# A minibinder against a bacterial thioredoxin

The target is a thioredoxin from Salinibacterium hongtaonis, a member of a family of small thiol reductases.

Target sequence: MPSVPLTASSFADVIEQNDIVALDFWNNSCAPCRVFAPIFEAASDREPNVFFGTINTEAEQELAGAFGIRSVPTVAIYREGIMVYSRPGVPSRTELRRLIATIRDLDMQSIREKLAAR

Starting binder, 73 residues: NMIKLLERQESVANKLYEKTGDEVFKKMAKEFREVAEEFKKGKGKDKKVRRKVVLLLASFAALAKDIIISALL

The two are predicted to dock like this:
């Protein structure tokens, strides 16, 4: 499925409705973003049950600012409504596939247990 | 449903407050509880309520991400 442009009005519903959400923060003045876009889109065609959303940081400045985005492209991934990955850069096709596989296999109950430990 | 998502955020924020002692997480847990209560009252379509939810989700992620990501090891 093609990736979906997200806005402030759609973002929360996407997080609520999808177990795994991958985000590509980008803008038009960003040459590396143009390198990453086809990698992200290819993943959206190949990964079942993952929502791929794009956020134009120029069009969605308040949303991108709330995330603290300081460089593009940035890849972020939510699992069960919790952000579990956020890094700037251009992962390869293989690196992105491995990252998504890792996120899919996370034990989210274990996260709650580890956060409770001091 | 949105109420369940917001209550999950509150729960994680409370755990982060317990772990770190940082009052920002206690404040955010309260804000998540308050917007979840607005949804329970049927105000989930109010544009101001929805905007607050979006900004809380994003800003909480920004504040919490390194702690949460470290816990995933």
């Amino acid at each position: 499925m093609p990736s979906v442009p997200l806005t402030a009005s759609s973002f929360a519903d996407v997080i609520e409705q999808n177990d795994i959400v991958a985000l590509d923060f980008w803008n038009n003045s960003c040459a590396p973003c143009r390198v990453f876009a086809p990698i992200f889109e290819a993943a959206s065609d190949r990964e079942p049950n993952v929502f791929f959303g794009t956020i134009n940081t120029e069009a969605e400045q308040e949303l991108a600012g709330a995330f603290g985005i300081r460089s593009v492209p940035t890849v972020a991934i939510y699992r069960e409504g919790i952000m579990v990955y956020s890094r700037p850069g251009v992962p390869s096709r293989t690196e992105l596939r491995r990252l998504i596989a890792t996120i899919r296999d996370l034990d989210m109950q274990s996260i709650r247990e580890k956060l409770a430990a001091r | 449903n949105m109420i369940k998502l917001l209550e999950r955020q509150e729960s994680v924020a409370n755990k982060l407050y317990e772990k770190t002692g940082d009052e920002v997480f206690k404040k955010m847990a309260k804000e998540f509880r308050e917007v979840a209560e607005e949804f329970k009252k049927g105000k989930g379509k109010d544009k101001k309520v929805r905007r607050k939810v979006v900004l809380l989700l994003a800003s909480f992620a920004a504040l919490a991400k390194d702690i949460i990501i470290s816990a995933l090891l």

The site on the target combines a helical surface, including A12, D13, E16, E62, A66 and F67, with a strand running from I82 to R87 and the C-terminal region around L115. The binder meets it with helices 1 and 3.

All structures are computed, and each outcome comes from comparing predicted interfaces, with nothing measured. Every design is one mutation of the parent sequence, the best binder so far, which changes only when a design ranks higher.

## 1. E34K

Binder E34, on helix 2, has no steady contact with the target. The charge reversal ranks level with the parent sequence. Lysine also finds no partner, which probably explains the indifference.

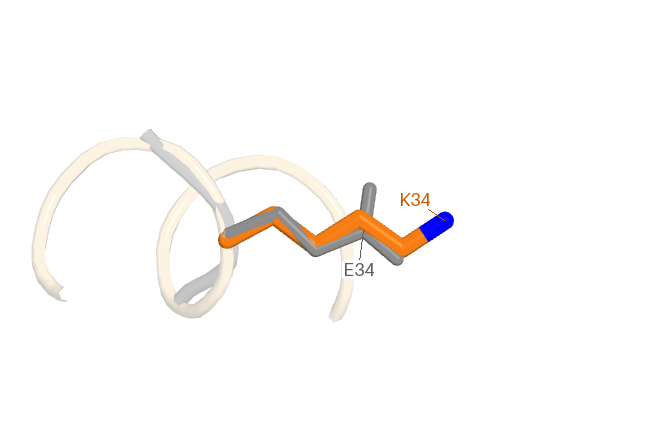
E34K, with no target residue nearby; close-ups show the old side chain in gray, the new in orange and target residues in blue. These views use one predicted model apiece and draw its polar contacts as dashes; the discussion ignores those that don't recur across predictions.

## 2. E18S

Serine replaces a helix 1 glutamate that makes no lasting target contact. The ranking hardly moves. S18 is likewise free, and new packing elsewhere, of binder K15 and L57 against target R112 and F11 respectively, brings no evident benefit.

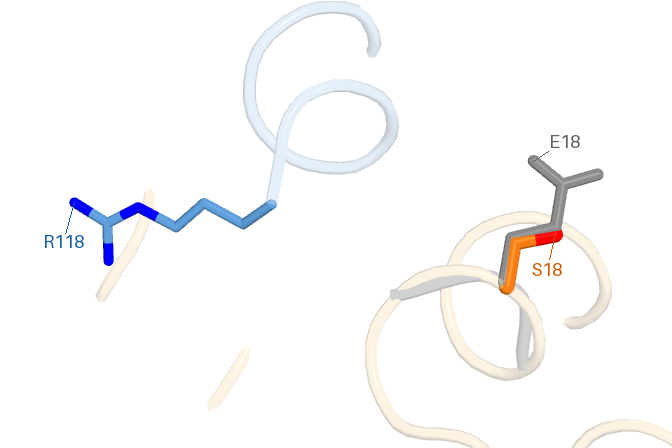
E18S beside target R118.

## 3. V53M

Binder V53, on helix 3, only grazes target A12. With methionine the design ranks higher and becomes the parent sequence. M53 rests against A12, suggesting that the longer nonpolar chain closes a gap. Elsewhere, binder M2 gains target D13 and binder K65 gains target S86, while binder V54 loses target F11.

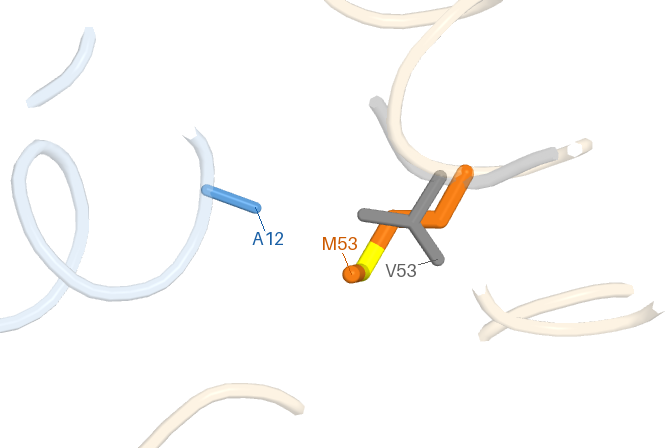
V53M beside target A12.

## 4. L57I

Binder L57 lies against target A12 from helix 3. Its isomer ranks about the same. I57 touches target F11 instead, apparently an even trade of nonpolar contacts.

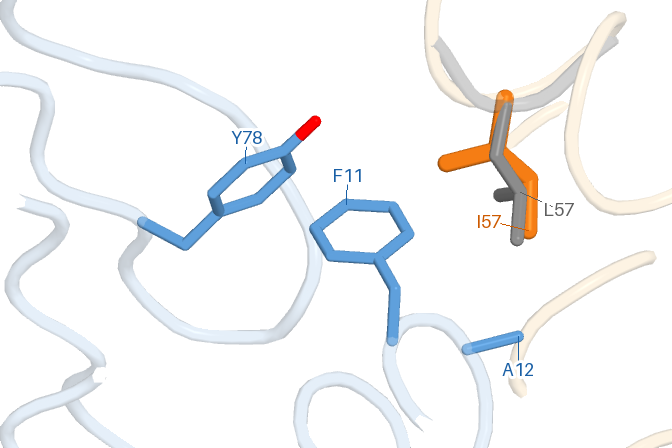
L57I with target F11, A12 and Y78.

## 5. L16I

On helix 1, binder L16 brushes target L115. Isoleucine leaves the rank essentially unchanged. It remains just as marginal, while binder R8 gains packing with target I82 and binder L72 loses target V84.

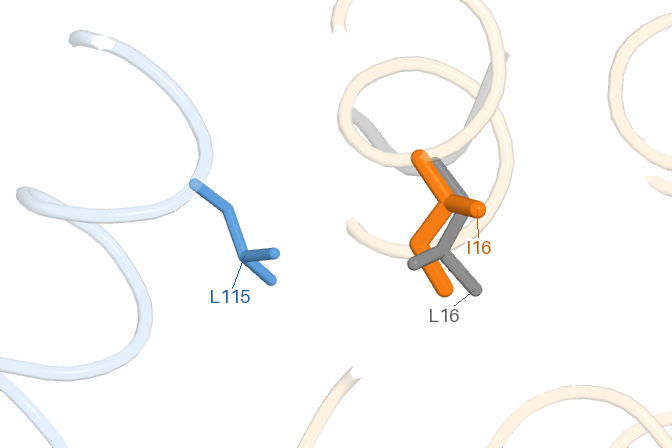
L16I near target L115.

## 6. M53A

This mutation shortens the binder methionine that covers target A12. The design ranks far lower. A53 has no steady target contact, supporting the inference that reach matters here: methionine leads both of the shorter residues.

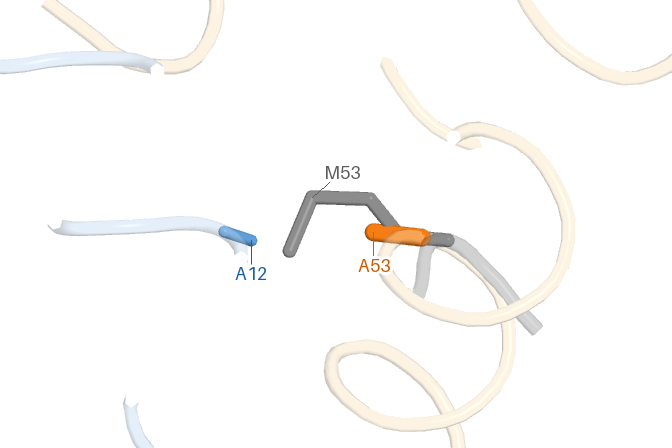
M53A beside target A12.

## 7. S59P

Binder S59, within helix 3, lightly touches target A66. Proline ranks far lower. The binder adopts a different pose, with P59 against target L115 and a backbone hydrogen bond to target R118. Proline lacks an amide hydrogen and probably distorts the helix that carries much of the interface.

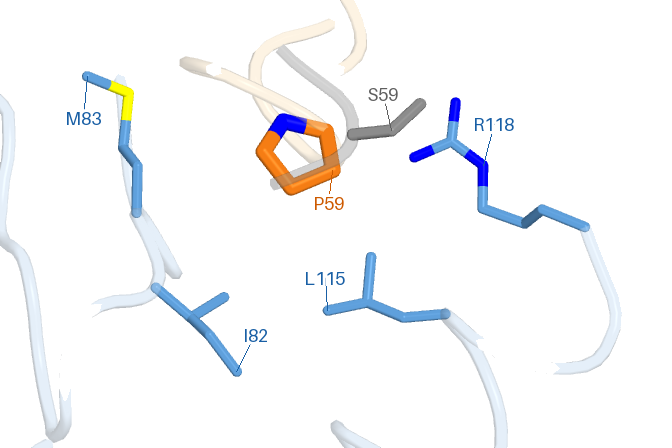
S59P, with the old binder laid onto the new pose, near target I82, M83, L115 and R118.

## 8. A58L

The methyl group of binder A58, on helix 3, sits against target A66 and F67. With leucine the design ranks far lower. The binder can no longer be placed with confidence, so crowding is a plausible cause that the contacts cannot confirm.

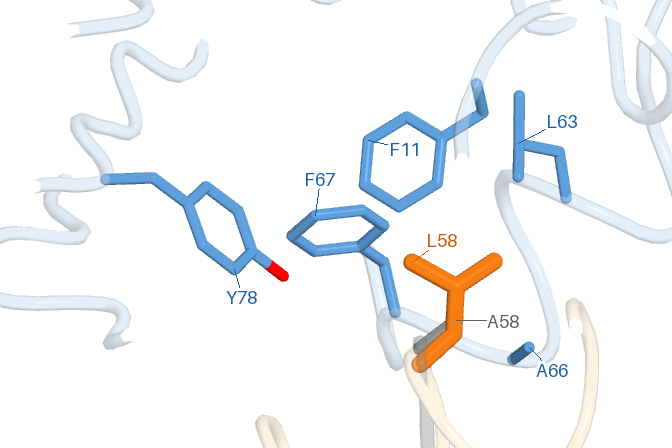
A58L among target F11, L63, A66, F67 and Y78.

## 9. M2R

At the start of helix 1, binder M2 lies across target A12, D13 and E16. Arginine ranks far lower than the parent sequence. Yet R2 keeps packing with A12 and E16, forms salt bridges to both acids and makes a backbone hydrogen bond to E16; binder R8 also gains packing with target E80. These contacts do not explain the drop.

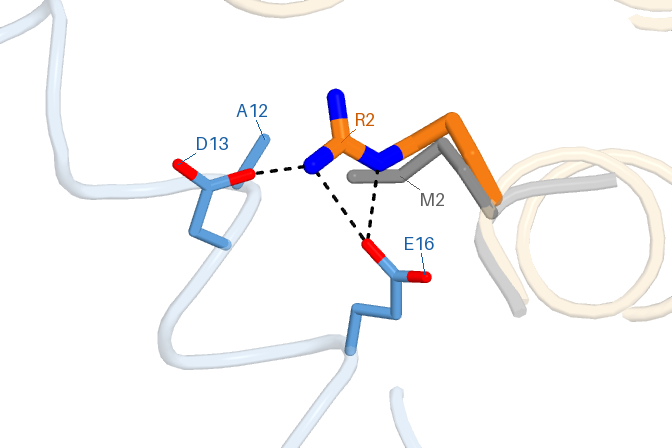
M2R with target A12, D13 and E16.

## 10. I69M

Binder I69, late in helix 3, meets target strand residues V84 and Y85. Methionine ranks higher and joins M53 in the parent sequence. M69 keeps both contacts and extends to target R87, perhaps because an unbranched, flexible chain can follow the strand farther. Binder R8 and I68 also gain packing with target I82 and V84, respectively.

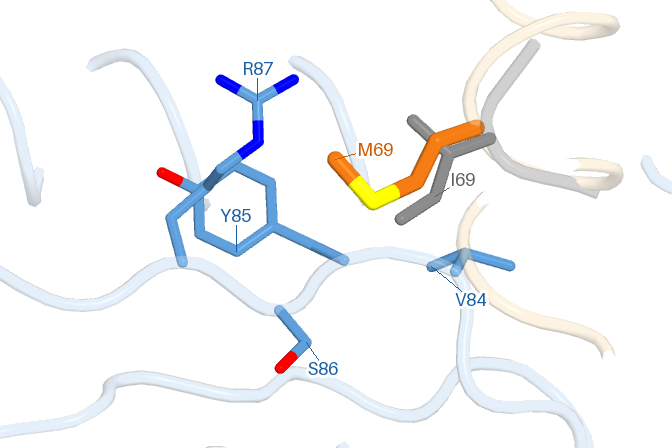
I69M along target V84, Y85, S86 and R87.

## 11. L72V

Near the binder's C terminus, L72 nestles among target V84, L106 and I111. The smaller valine ranks about equally. It retains V84 and L106, suggesting that the I111 contact is dispensable. Meanwhile binder M69 gains target S86, and binder K65 loses target M83.

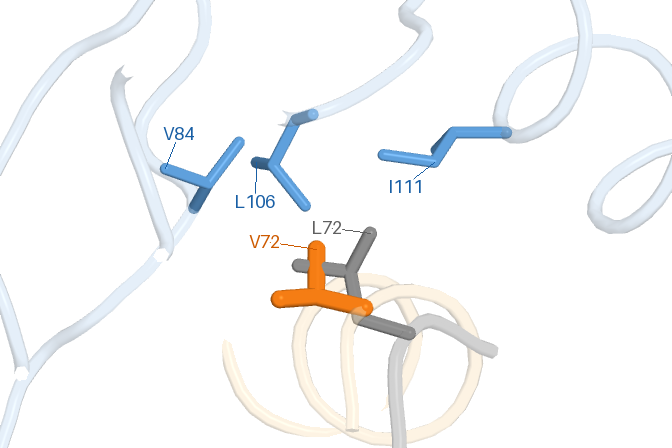
L72V with target V84, L106 and I111.

## 12. A61V

Binder A61, on helix 3, fits against target F67 and M83. Valine sends the design far lower in rank. No reliable pose emerges. The branched side chain may be too bulky for this close approach, and it also favors helices less than alanine does.

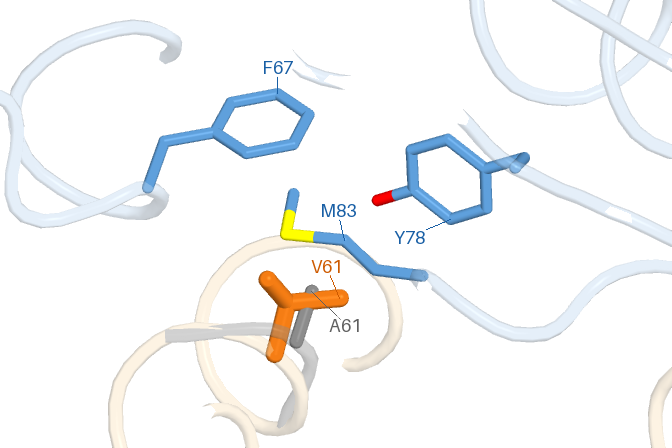
A61V with target F67, Y78 and M83.

## 13. L55M

Binder L55 leans on target E62 from helix 3. Methionine ranks alongside the parent sequence. It keeps E62 and adds target L63, so an extra contact need not improve the prediction.

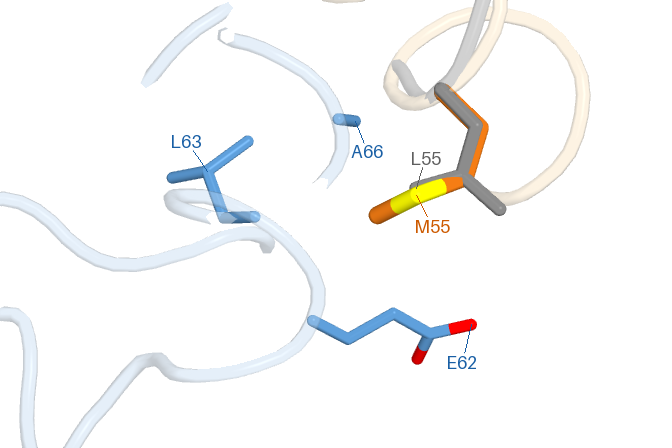
L55M near target E62, L63 and A66.

## 14. E18S

This mutation recurs in a parent sequence where binder E18 makes a backbone hydrogen bond to target R118. The rank holds steady. S18 has no persistent target contact, implying that the bond contributes little.

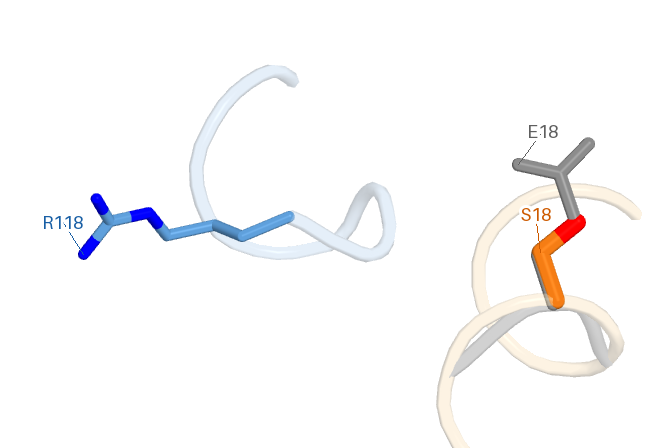
E18S with target R118.

## 15. A62N

On helix 3, binder A62 touches the target's F67. Asparagine makes no appreciable difference to the rank. N62 maintains the contact, so this position seems to have room for a somewhat larger, polar group.

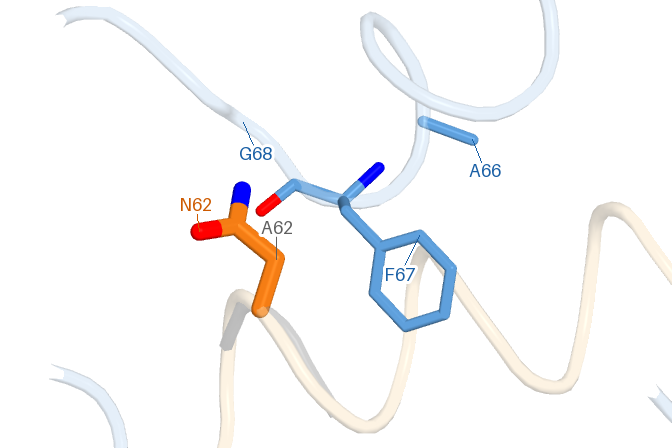
A62N beside target A66, F67 and G68.

## 16. K30E

Binder K30, on helix 2, has no stable target partner. The design with the opposite charge ranks much the same. E30 has no partner either, consistent with this helix lying outside the interface.

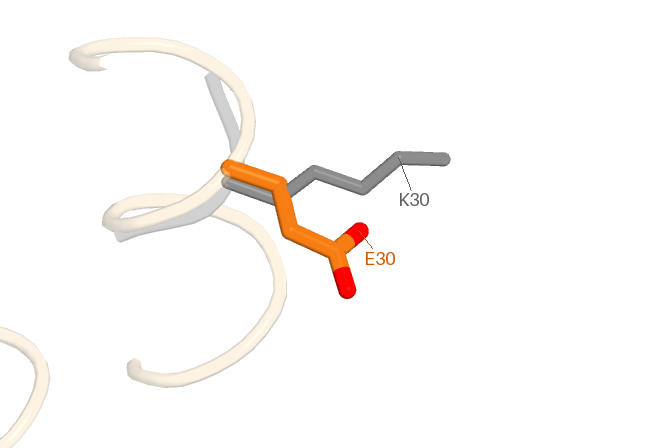
K30E, with no target residue close enough to draw.

## 17. K19D

From helix 1, binder K19 hydrogen-bonds to the backbone of target A117. Aspartate ranks on a par with it. D19 loses that bond and lies against target L115, suggesting an adaptable edge of the interface.

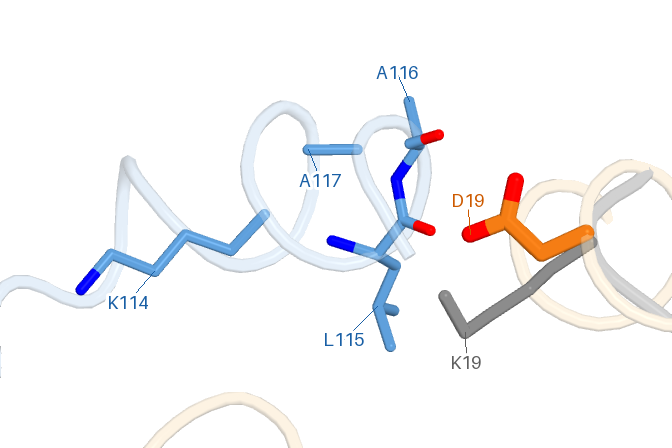
K19D near target K114, L115, A116 and A117.

## 18. S59R

Arginine replaces the binder serine that skims target A66. The design ranks neither clearly higher nor lower. R59 still makes only glancing contact. Since bulk is tolerated, the earlier proline result more likely reflects backbone geometry.

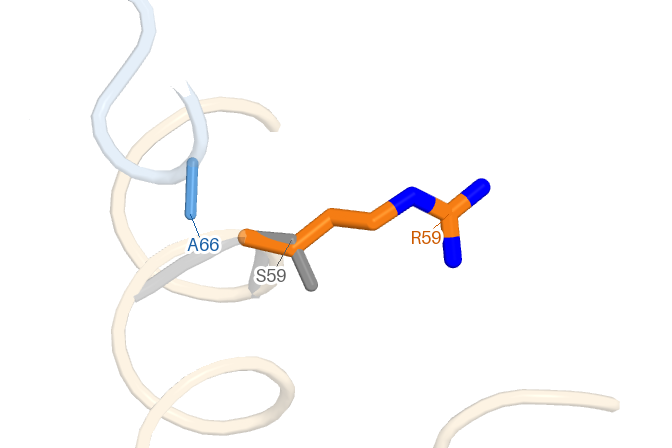
S59R beside target A66.

## 19. A58Q

Binder A58, in contact with target A66 and F67, now becomes glutamine. This design ranks far lower, and its placement on the target is uncertain. Polar glutamine and nonpolar leucine fare alike, which points to size as the likely problem.

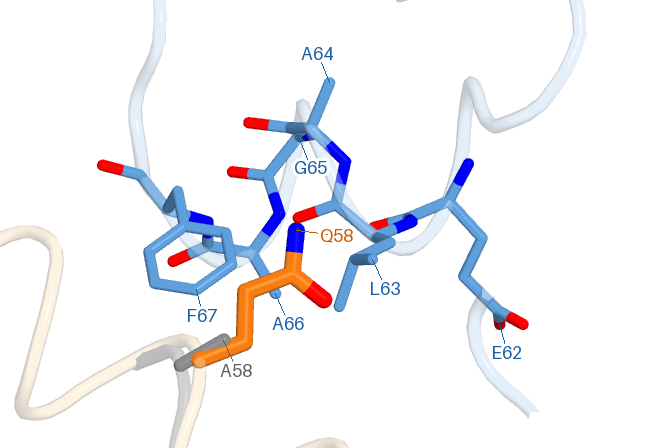
A58Q, laid onto the earlier design's pose, with target residues E62 through F67.

## The resulting binder

The best design carries V53M and I69M. It ranks far higher than the start, and its interface is predicted with confidence.

Final sequence: NMIKLLERQESVANKLYEKTGDEVFKKMAKEFREVAEEFKKGKGKDKKVRRKMVLLLASFAALAKDIIMSALL

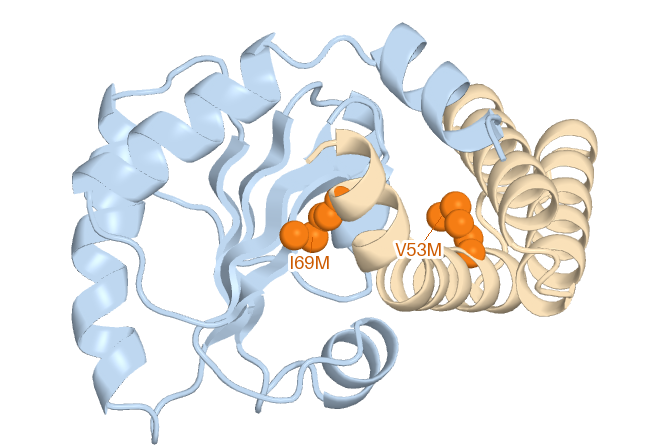
The final complex, with the target in pale blue, the binder in pale orange and the V53M and I69M side chains as orange spheres.

## What this target wants

The predictions favor a largely nonpolar face on binder helix 3, with long side chains toward its ends and small ones in the middle. Methionine at binder position 53 reaches target A12, and at 69 it lies along target V84, Y85 and R87. Between them, alanines at 58 and 61 fit against the target patch of A66, F67 and M83.

On helix 1, binder M2 is preferred to arginine despite the neighboring target acids. The modelled interface also includes binder L5 against target I15, binder V12 and I68 against target I82, and salt bridges from binder R50 and R51 to target D13 and E62, though no mutation tests these.

Binder positions 16, 18, 19, 30, 34, 55, 57, 62 and 72 accept the substitutions tried without clear gain, as 59 accepts arginine. The predictions disfavor enlarging A58 or A61, trimming M53 to alanine, placing arginine at position 2, and interrupting helix 3 with proline at 59.